Designing a nanobody against a DUF721 domain-containing protein

The target is a DUF721 domain-containing protein from Acidobacteriota, possibly a single domain of it. Its site is mostly helical and mixes nonpolar side chains, small glycines and alanines, and charged groups.

Target sequence: MFSSKELAPGTIMKLIAAQPHSWGKVEASWHLAVGGAMARLSSPIREADGVIYVRAKDGRVAEQLDLHRRVIEGRLRELLGDAGRTFSVI

Starting nanobody (VHH) sequence: EVQLLESGGGEVQPGGSLRLSCAASGFTISDSLMSWYRQAPGKQREWVSTITLGGSTVYAESVKGRFTISRDNAKNTLYLQMSSLRAEDTAVYYCAKITYLGGKITPVSLSWGQGTLVTVKP

Modelled complex:
Amino acid sequence: MFSSKELAPGTIMKLIAAQPHSWGKVEASWHLAVGGAMARLSSPIREADGVIYVRAKDGRVAEQLDLHRRVIEGRLRELLGDAGRTFSVI
Amino acid sequence: EVQLLESGGGEVQPGGSLRLSCAASGFTISDSLMSWYRQAPGKQREWVSTITLGGSTVYAESVKGRFTISRDNAKNTLYLQMSSLRAEDTAVYYCAKITYLGGKITPVSLSWGQGTLVTVKP
């Protein structure tokens, strides 16, 4: 038995979701929602009215984010509630 | 290979301070979501704090205002500055990294080190 399994990523998502709203929570939530590869190639830059505004490194990253939009937005809603209804690439 | 080595634990009096370190190798800490966890005797491992790729921080309510997570990217080292320590902070502290499988967007596990013991005397 290796120790990494005891604290699976679903557990950290639940713990982050329980925290009061903050910019750190938004950034952590983006990382968890899109995964490590996309998190290195994109950044949330602000949030307003339930929209997380994101800068992507290039158009291919933006296309990948859009391809997975439904899954990403589901995770953002779980993590951020009404503050993370959707994201917009700018 | 990913390796995480925690250090800096020890015995302190209530109200005291310690700084924990986590030396990382096999990956760049600024490319990962890095966290501290702790496990008190007889309890489940609990999350303490996270620092994002952009440097923003999130804390468990029980440690807010007392603990500060930070990193030194040049040394590839994560830190936890603990102050105003209480007996209930007694635990083994673990540094942790999220691991992803094959570039998928779904995380698959956490990687962590062996831990460093912090004992706050009653």

All structures and effects on binding described here are computed predictions, not laboratory measurements. Numbering is sequential along each chain, and residues belong to the binder unless marked as the target's.

At the start, CDR1 and CDR2 lie against the target stretch from Q19 to R40. CDR3 reaches target P9, I12, the region around G35, and H68 and R75, while framework residues cover the target's N-terminal segment. Each variant is built on, and compared with, the parent sequence, meaning the best design so far.

T99D, in CDR3, improves predicted affinity for the target. Neither threonine nor aspartate holds a steady contact here, and framework W47 loses its contact with target I16. The substitution adds a negative charge, but the contacts do not explain the gain. D99 is carried forward.

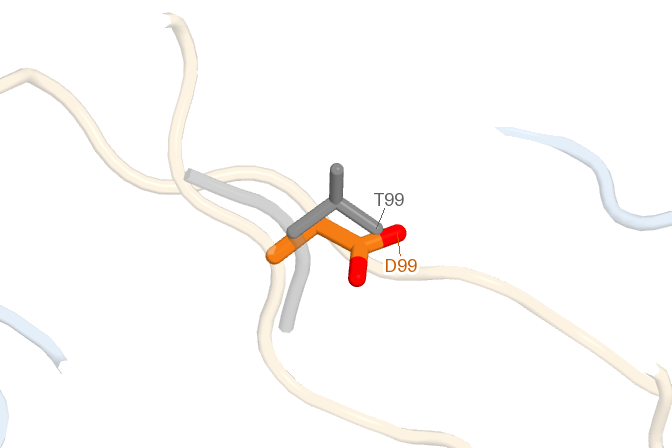
T99D, with the old side chain gray and the new one orange; target residues, blue in close-ups, are too distant to appear. Only one of the repeated predictions is pictured each time, with dashes for its possible hydrogen bonds; only those that persist from model to model count as bonds in the text.

I105V, placed in CDR3 of the parent sequence, leaves modelled binding where it was. Isoleucine rests against target V34 and R75, whereas valine, one carbon shorter, only grazes R75. That packing apparently contributes little, and the parent stays unchanged.

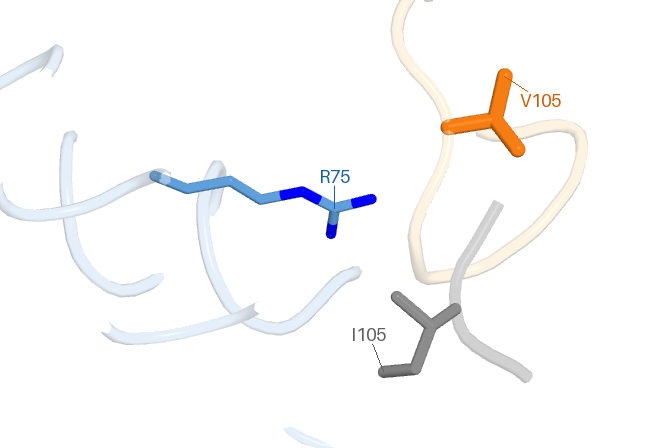
I105V beside target R75, with the old binder laid onto the new pose.

It seems that L33N/T50I is strongly unfavorable to predicted binding. In the parent, CDR1 residue L33 sits against target A28, H31 and L32, while T50 in CDR2 has no stable partner. The variant cannot be placed on the target with confidence. A polar amide may suit that largely nonpolar patch poorly, but the bulkier residue at 50 could also be responsible. Neither is kept.

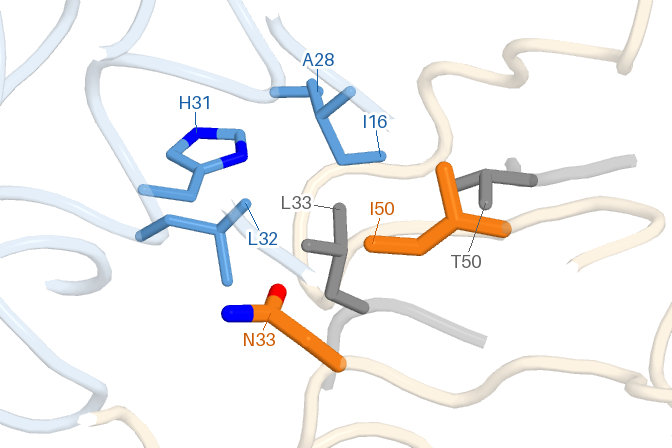
L33N/T50I with target I16, A28, H31 and L32.

With I98V/L110Y in CDR3, the binder is predicted to hold the target more tightly. Residue 98 mostly withdraws from target I12 as it shortens. Meanwhile, Y110 keeps leucine's contact with target L7, extends to I12 and hydrogen bonds to its backbone. Framework Y37 gains packing on target L7, and V58 leaves target Q19. Tyrosine's ring and hydroxyl plausibly suit a nonpolar surface with exposed backbone, although the two substitutions are not separated here. Both enter the parent sequence.

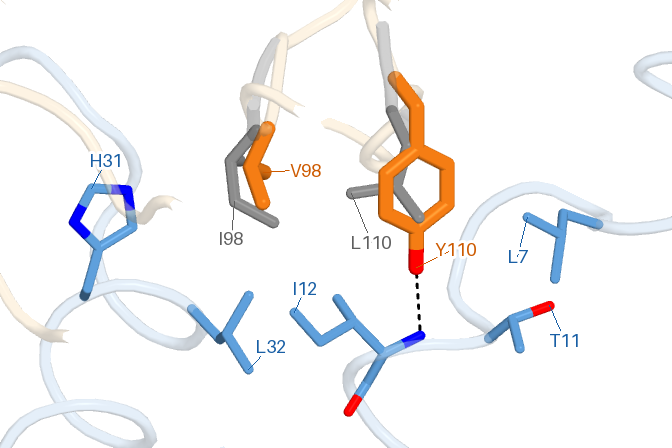
I98V/L110Y with target L7, T11, I12, H31 and L32.

The binder bearing K104G/Y110L, both in CDR3, is expected to engage the target far less tightly than its parent. Leucine retains target L7 but gives up the packing and hydrogen bond at I12. G104 brushes target V34, G35 and G36, where lysine had no steady contact. The pose shifts, with Y37 leaving target L7, S56 leaving target W23, and V58 regaining target Q19. Either the missing tyrosine or a more flexible loop could be costly. The pair is dropped.

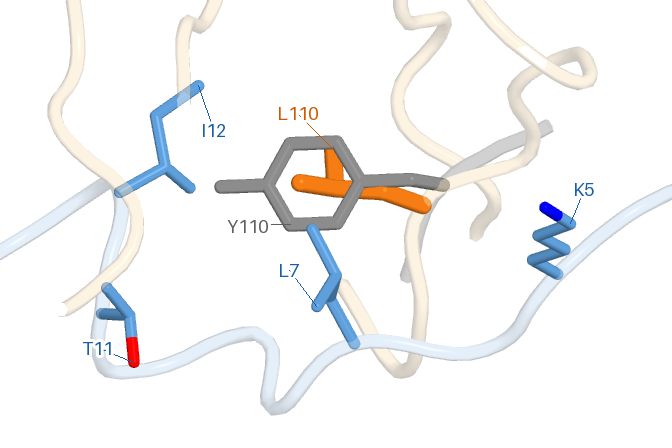
Y110L with target K5, L7, T11 and I12.

I'd call D31S/T52N a loser for predicted binding, by a wide margin. In CDR1, serine still lies against target R40 and adds a backbone hydrogen bond to it. In CDR2, asparagine trades threonine's hydrogen bond to target E27 for bonds to the backbone of target G24 and A28. L33 loses target A28, S56 loses target W23, and V58 gains target Q19. Removing a negative charge beside arginine, or disturbing nearby packing, may outweigh the new bonds. The parent stands.

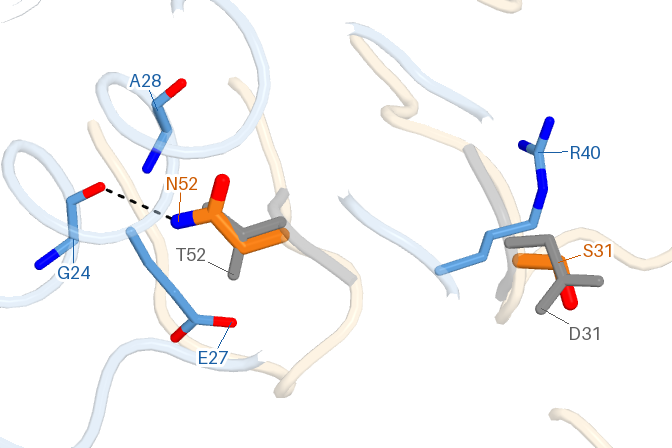
D31S/T52N with target G24, E27, A28 and R40.

L53A, in CDR2, greatly weakens predicted affinity. Leucine spans target H31, A39 and R40, while alanine's methyl group keeps none of these contacts. The binder shifts, separating Y37 from target L7 and S56 from target W23, and bringing V58 to target Q19. This single substitution suggests that leucine's nonpolar bulk helps anchor the whole pose, and L53 stays.

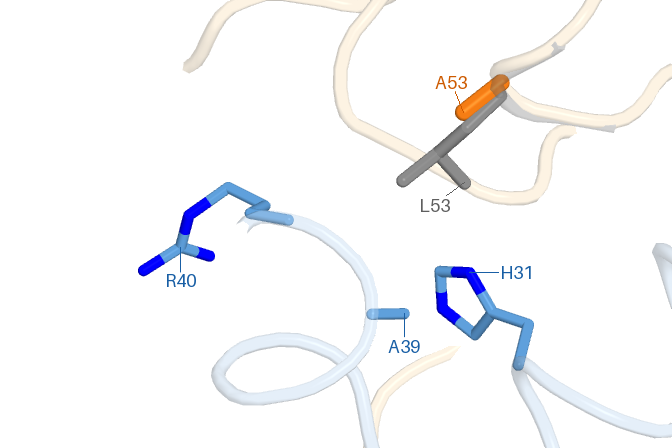
L53A with target H31, A39 and R40.

T52P/V58L, placed in CDR2 of the parent sequence, shifts computed binding favorably. Proline preserves the packing on target E27 and A28 but lacks threonine's hydrogen bond. The longer L58 reaches target K25 as well as G24, and Y100 stops packing on target H31. Proline may stiffen the loop and leucine may cover the helix better, but neither can be credited alone. Both are carried forward.

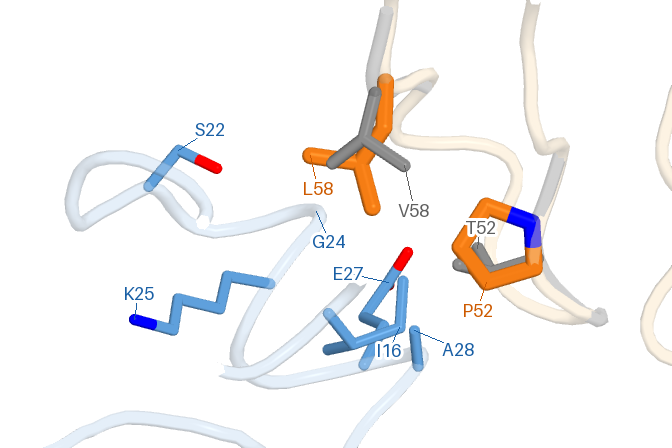
T52P/V58L with target G24, K25, E27, A28 and their neighbors.

G55H, in CDR2, appears highly unfavorable to modelled binding. Both glycine and histidine only skim target E27, and D31 even gains a salt bridge with target R40, so the contacts do not account for the loss. Perhaps the turn needs a backbone conformation that glycine adopts most easily. G55 is retained.

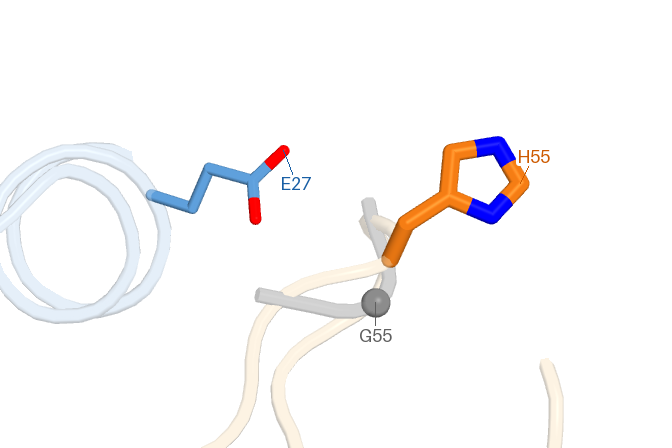
G55H beside target E27.

With V108M in CDR3, the binder is predicted to bind much like its parent. Valine lightly touches target P9 and L32, whereas the longer methionine settles against target G10 and I12. The added packing brings no clear benefit, and the substitution is not adopted.

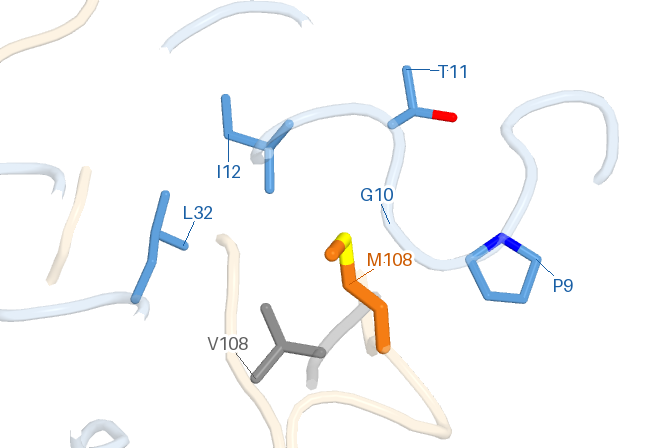
V108M with target P9, G10, T11, I12 and L32.

The binder bearing T50S/I105W is computed to engage the target less tightly than the parent sequence. Serine loses threonine's slight contact with target I12. Tryptophan keeps target V34 and the backbone hydrogen bond to target R75, exchanges target V71 for M38, H68 and I72, and hydrogen bonds to H68. Y100 also gains a bond to the backbone of target H31. These richer contacts do not explain the decline, which could stem from either position. Neither substitution is kept.

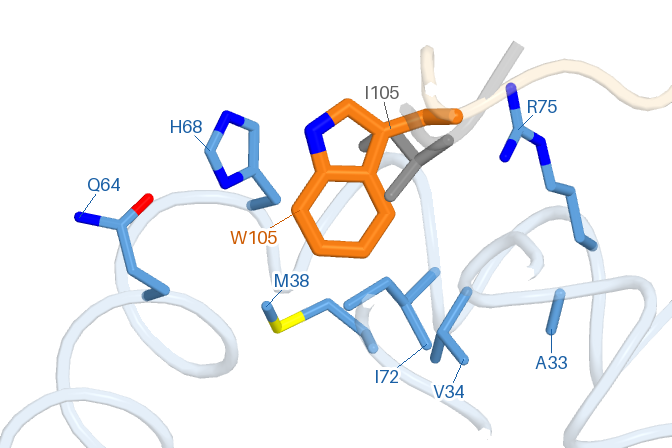
I105W with target V34, M38, H68, I72, R75 and their neighbors.

I'd call P52T/I105G neutral for predicted binding. Threonine restores the hydrogen bond to target E27 and adds packing on target G24, while glycine leaves only glancing contacts with target G35 and R75. Y100 gains packing and a hydrogen bond at target H31. However, L53 loses target R40, and S56 loses target W23 and its backbone bond to target E27. Neither P52 nor I105 looks indispensable, though opposing effects may cancel. The parent is unchanged.

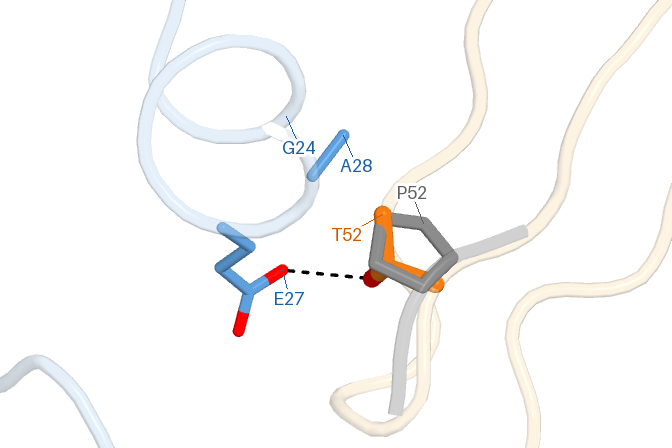
P52T with target G24, E27 and A28.

G54H, in CDR2, weakens modelled affinity. Glycine scarcely meets target E27. Histidine lies against target E27, A39, S43 and P44 and hydrogen bonds to the backbone of target A39 and S42, while S56 gains packing on target E27. As at position 55, replacing glycine may strain the turn in a way that contacts do not reveal. G54 stays.

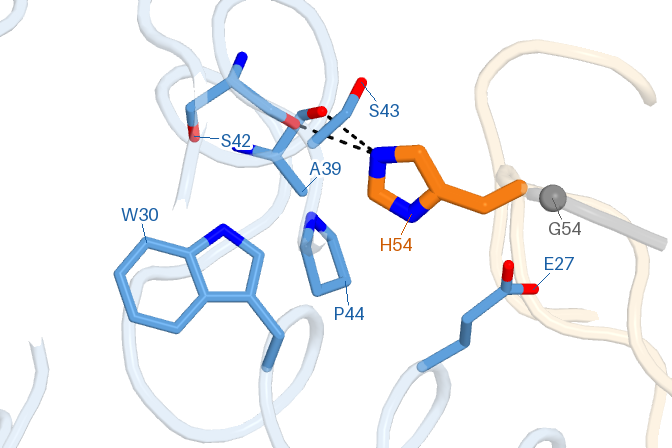
G54H with target E27, W30, A39, S42, S43 and P44.

G54N/S109W, placed in the parent sequence, shifts predicted binding sharply for the worse. Asparagine contacts target E27 more fully than glycine does. In CDR3, tryptophan reaches target E6 and L7 from a position with no steady contact before, and framework Q114 meets target M1. Losing G54 again may be part of the cost, but the tryptophan's share is unknown. The pair is discarded.

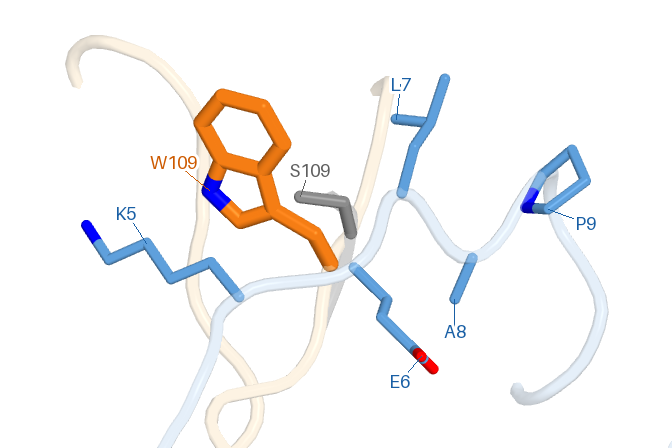
S109W with target K5, E6, L7, A8 and P9.

It seems that Y110A, in CDR3, is unfavorable to computed binding. In this parent, tyrosine rests on target I12, whereas alanine contacts target L7 instead. Position 110 changes alone here, which supports the inference that a side chain reaching target I12 is useful. Y110 remains.

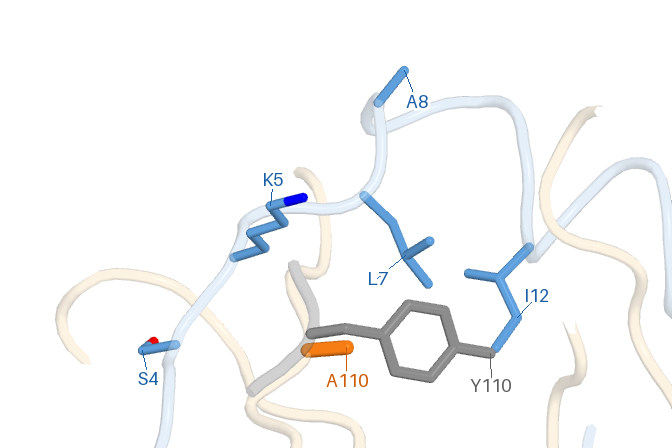
Y110A with target S4, K5, L7, A8 and I12.

With P52R/P107W, the binder is predicted to hold the target far more loosely. In the parent, P52 in CDR2 fits against target E27 and A28, and P107 in CDR3 just grazes target P9. No reliable pose emerges for the variant. Two large side chains could crowd the interface, or removing the prolines could reshape the loops. Neither substitution is adopted.

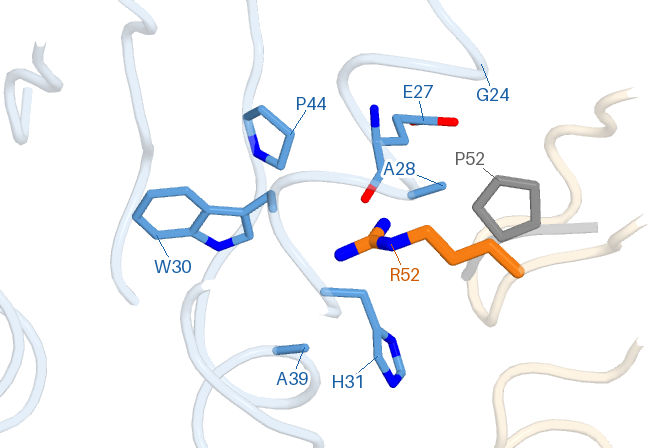
P52R with target G24, E27, A28, W30, H31 and their neighbors.

The best design overall carries T52P/V58L/I98V/T99D/L110Y. Its predicted binding is far better than that of the starting nanobody, and its interface is modelled with confidence.

Final sequence: EVQLLESGGGEVQPGGSLRLSCAASGFTISDSLMSWYRQAPGKQREWVSTIPLGGSTLYAESVKGRFTISRDNAKNTLYLQMSSLRAEDTAVYYCAKVDYLGGKITPVSYSWGQGTLVTVKP

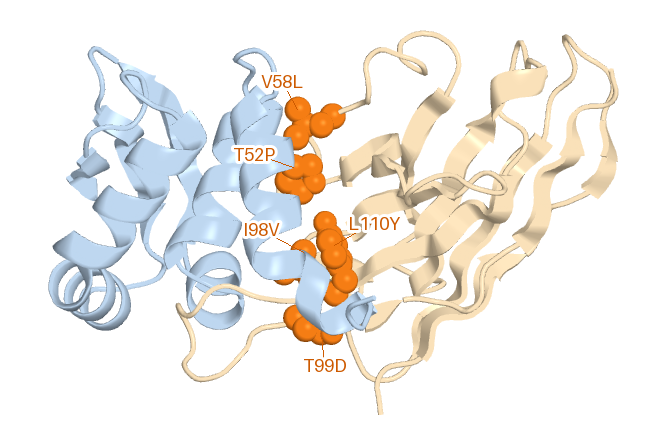
The final complex, with the target pale blue, the binder pale orange and side chains that differ from the start as orange spheres.

For this target, the predictions favor nonpolar packing around target A28, H31 and A39, together with coverage of target I12. The clearest evidence is for leucine at binder position 53 and tyrosine at 110, each of which outperforms alanine. Leucine at 33 and aspartate at 31, beside target R40, also look worth keeping, although they are changed only in pairs. Aromatic Y37 and W47 against target L15, Y100 against target G35, and S56 bonding to target E27 support the interface but are untested.

The predictions also favor aspartate at 99, for reasons the contacts leave open, and a compact proline or threonine at 52 alongside leucine at 58. Position 105 tolerates smaller residues, and 108 tolerates methionine. They argue against replacing the glycines at 54 and 55 and, less certainly because the substitutions come paired, against asparagine at 33 or asparagine or arginine at 52. Bulk added only to make more contacts is best avoided, since several variants touch more of the target without any gain in predicted binding.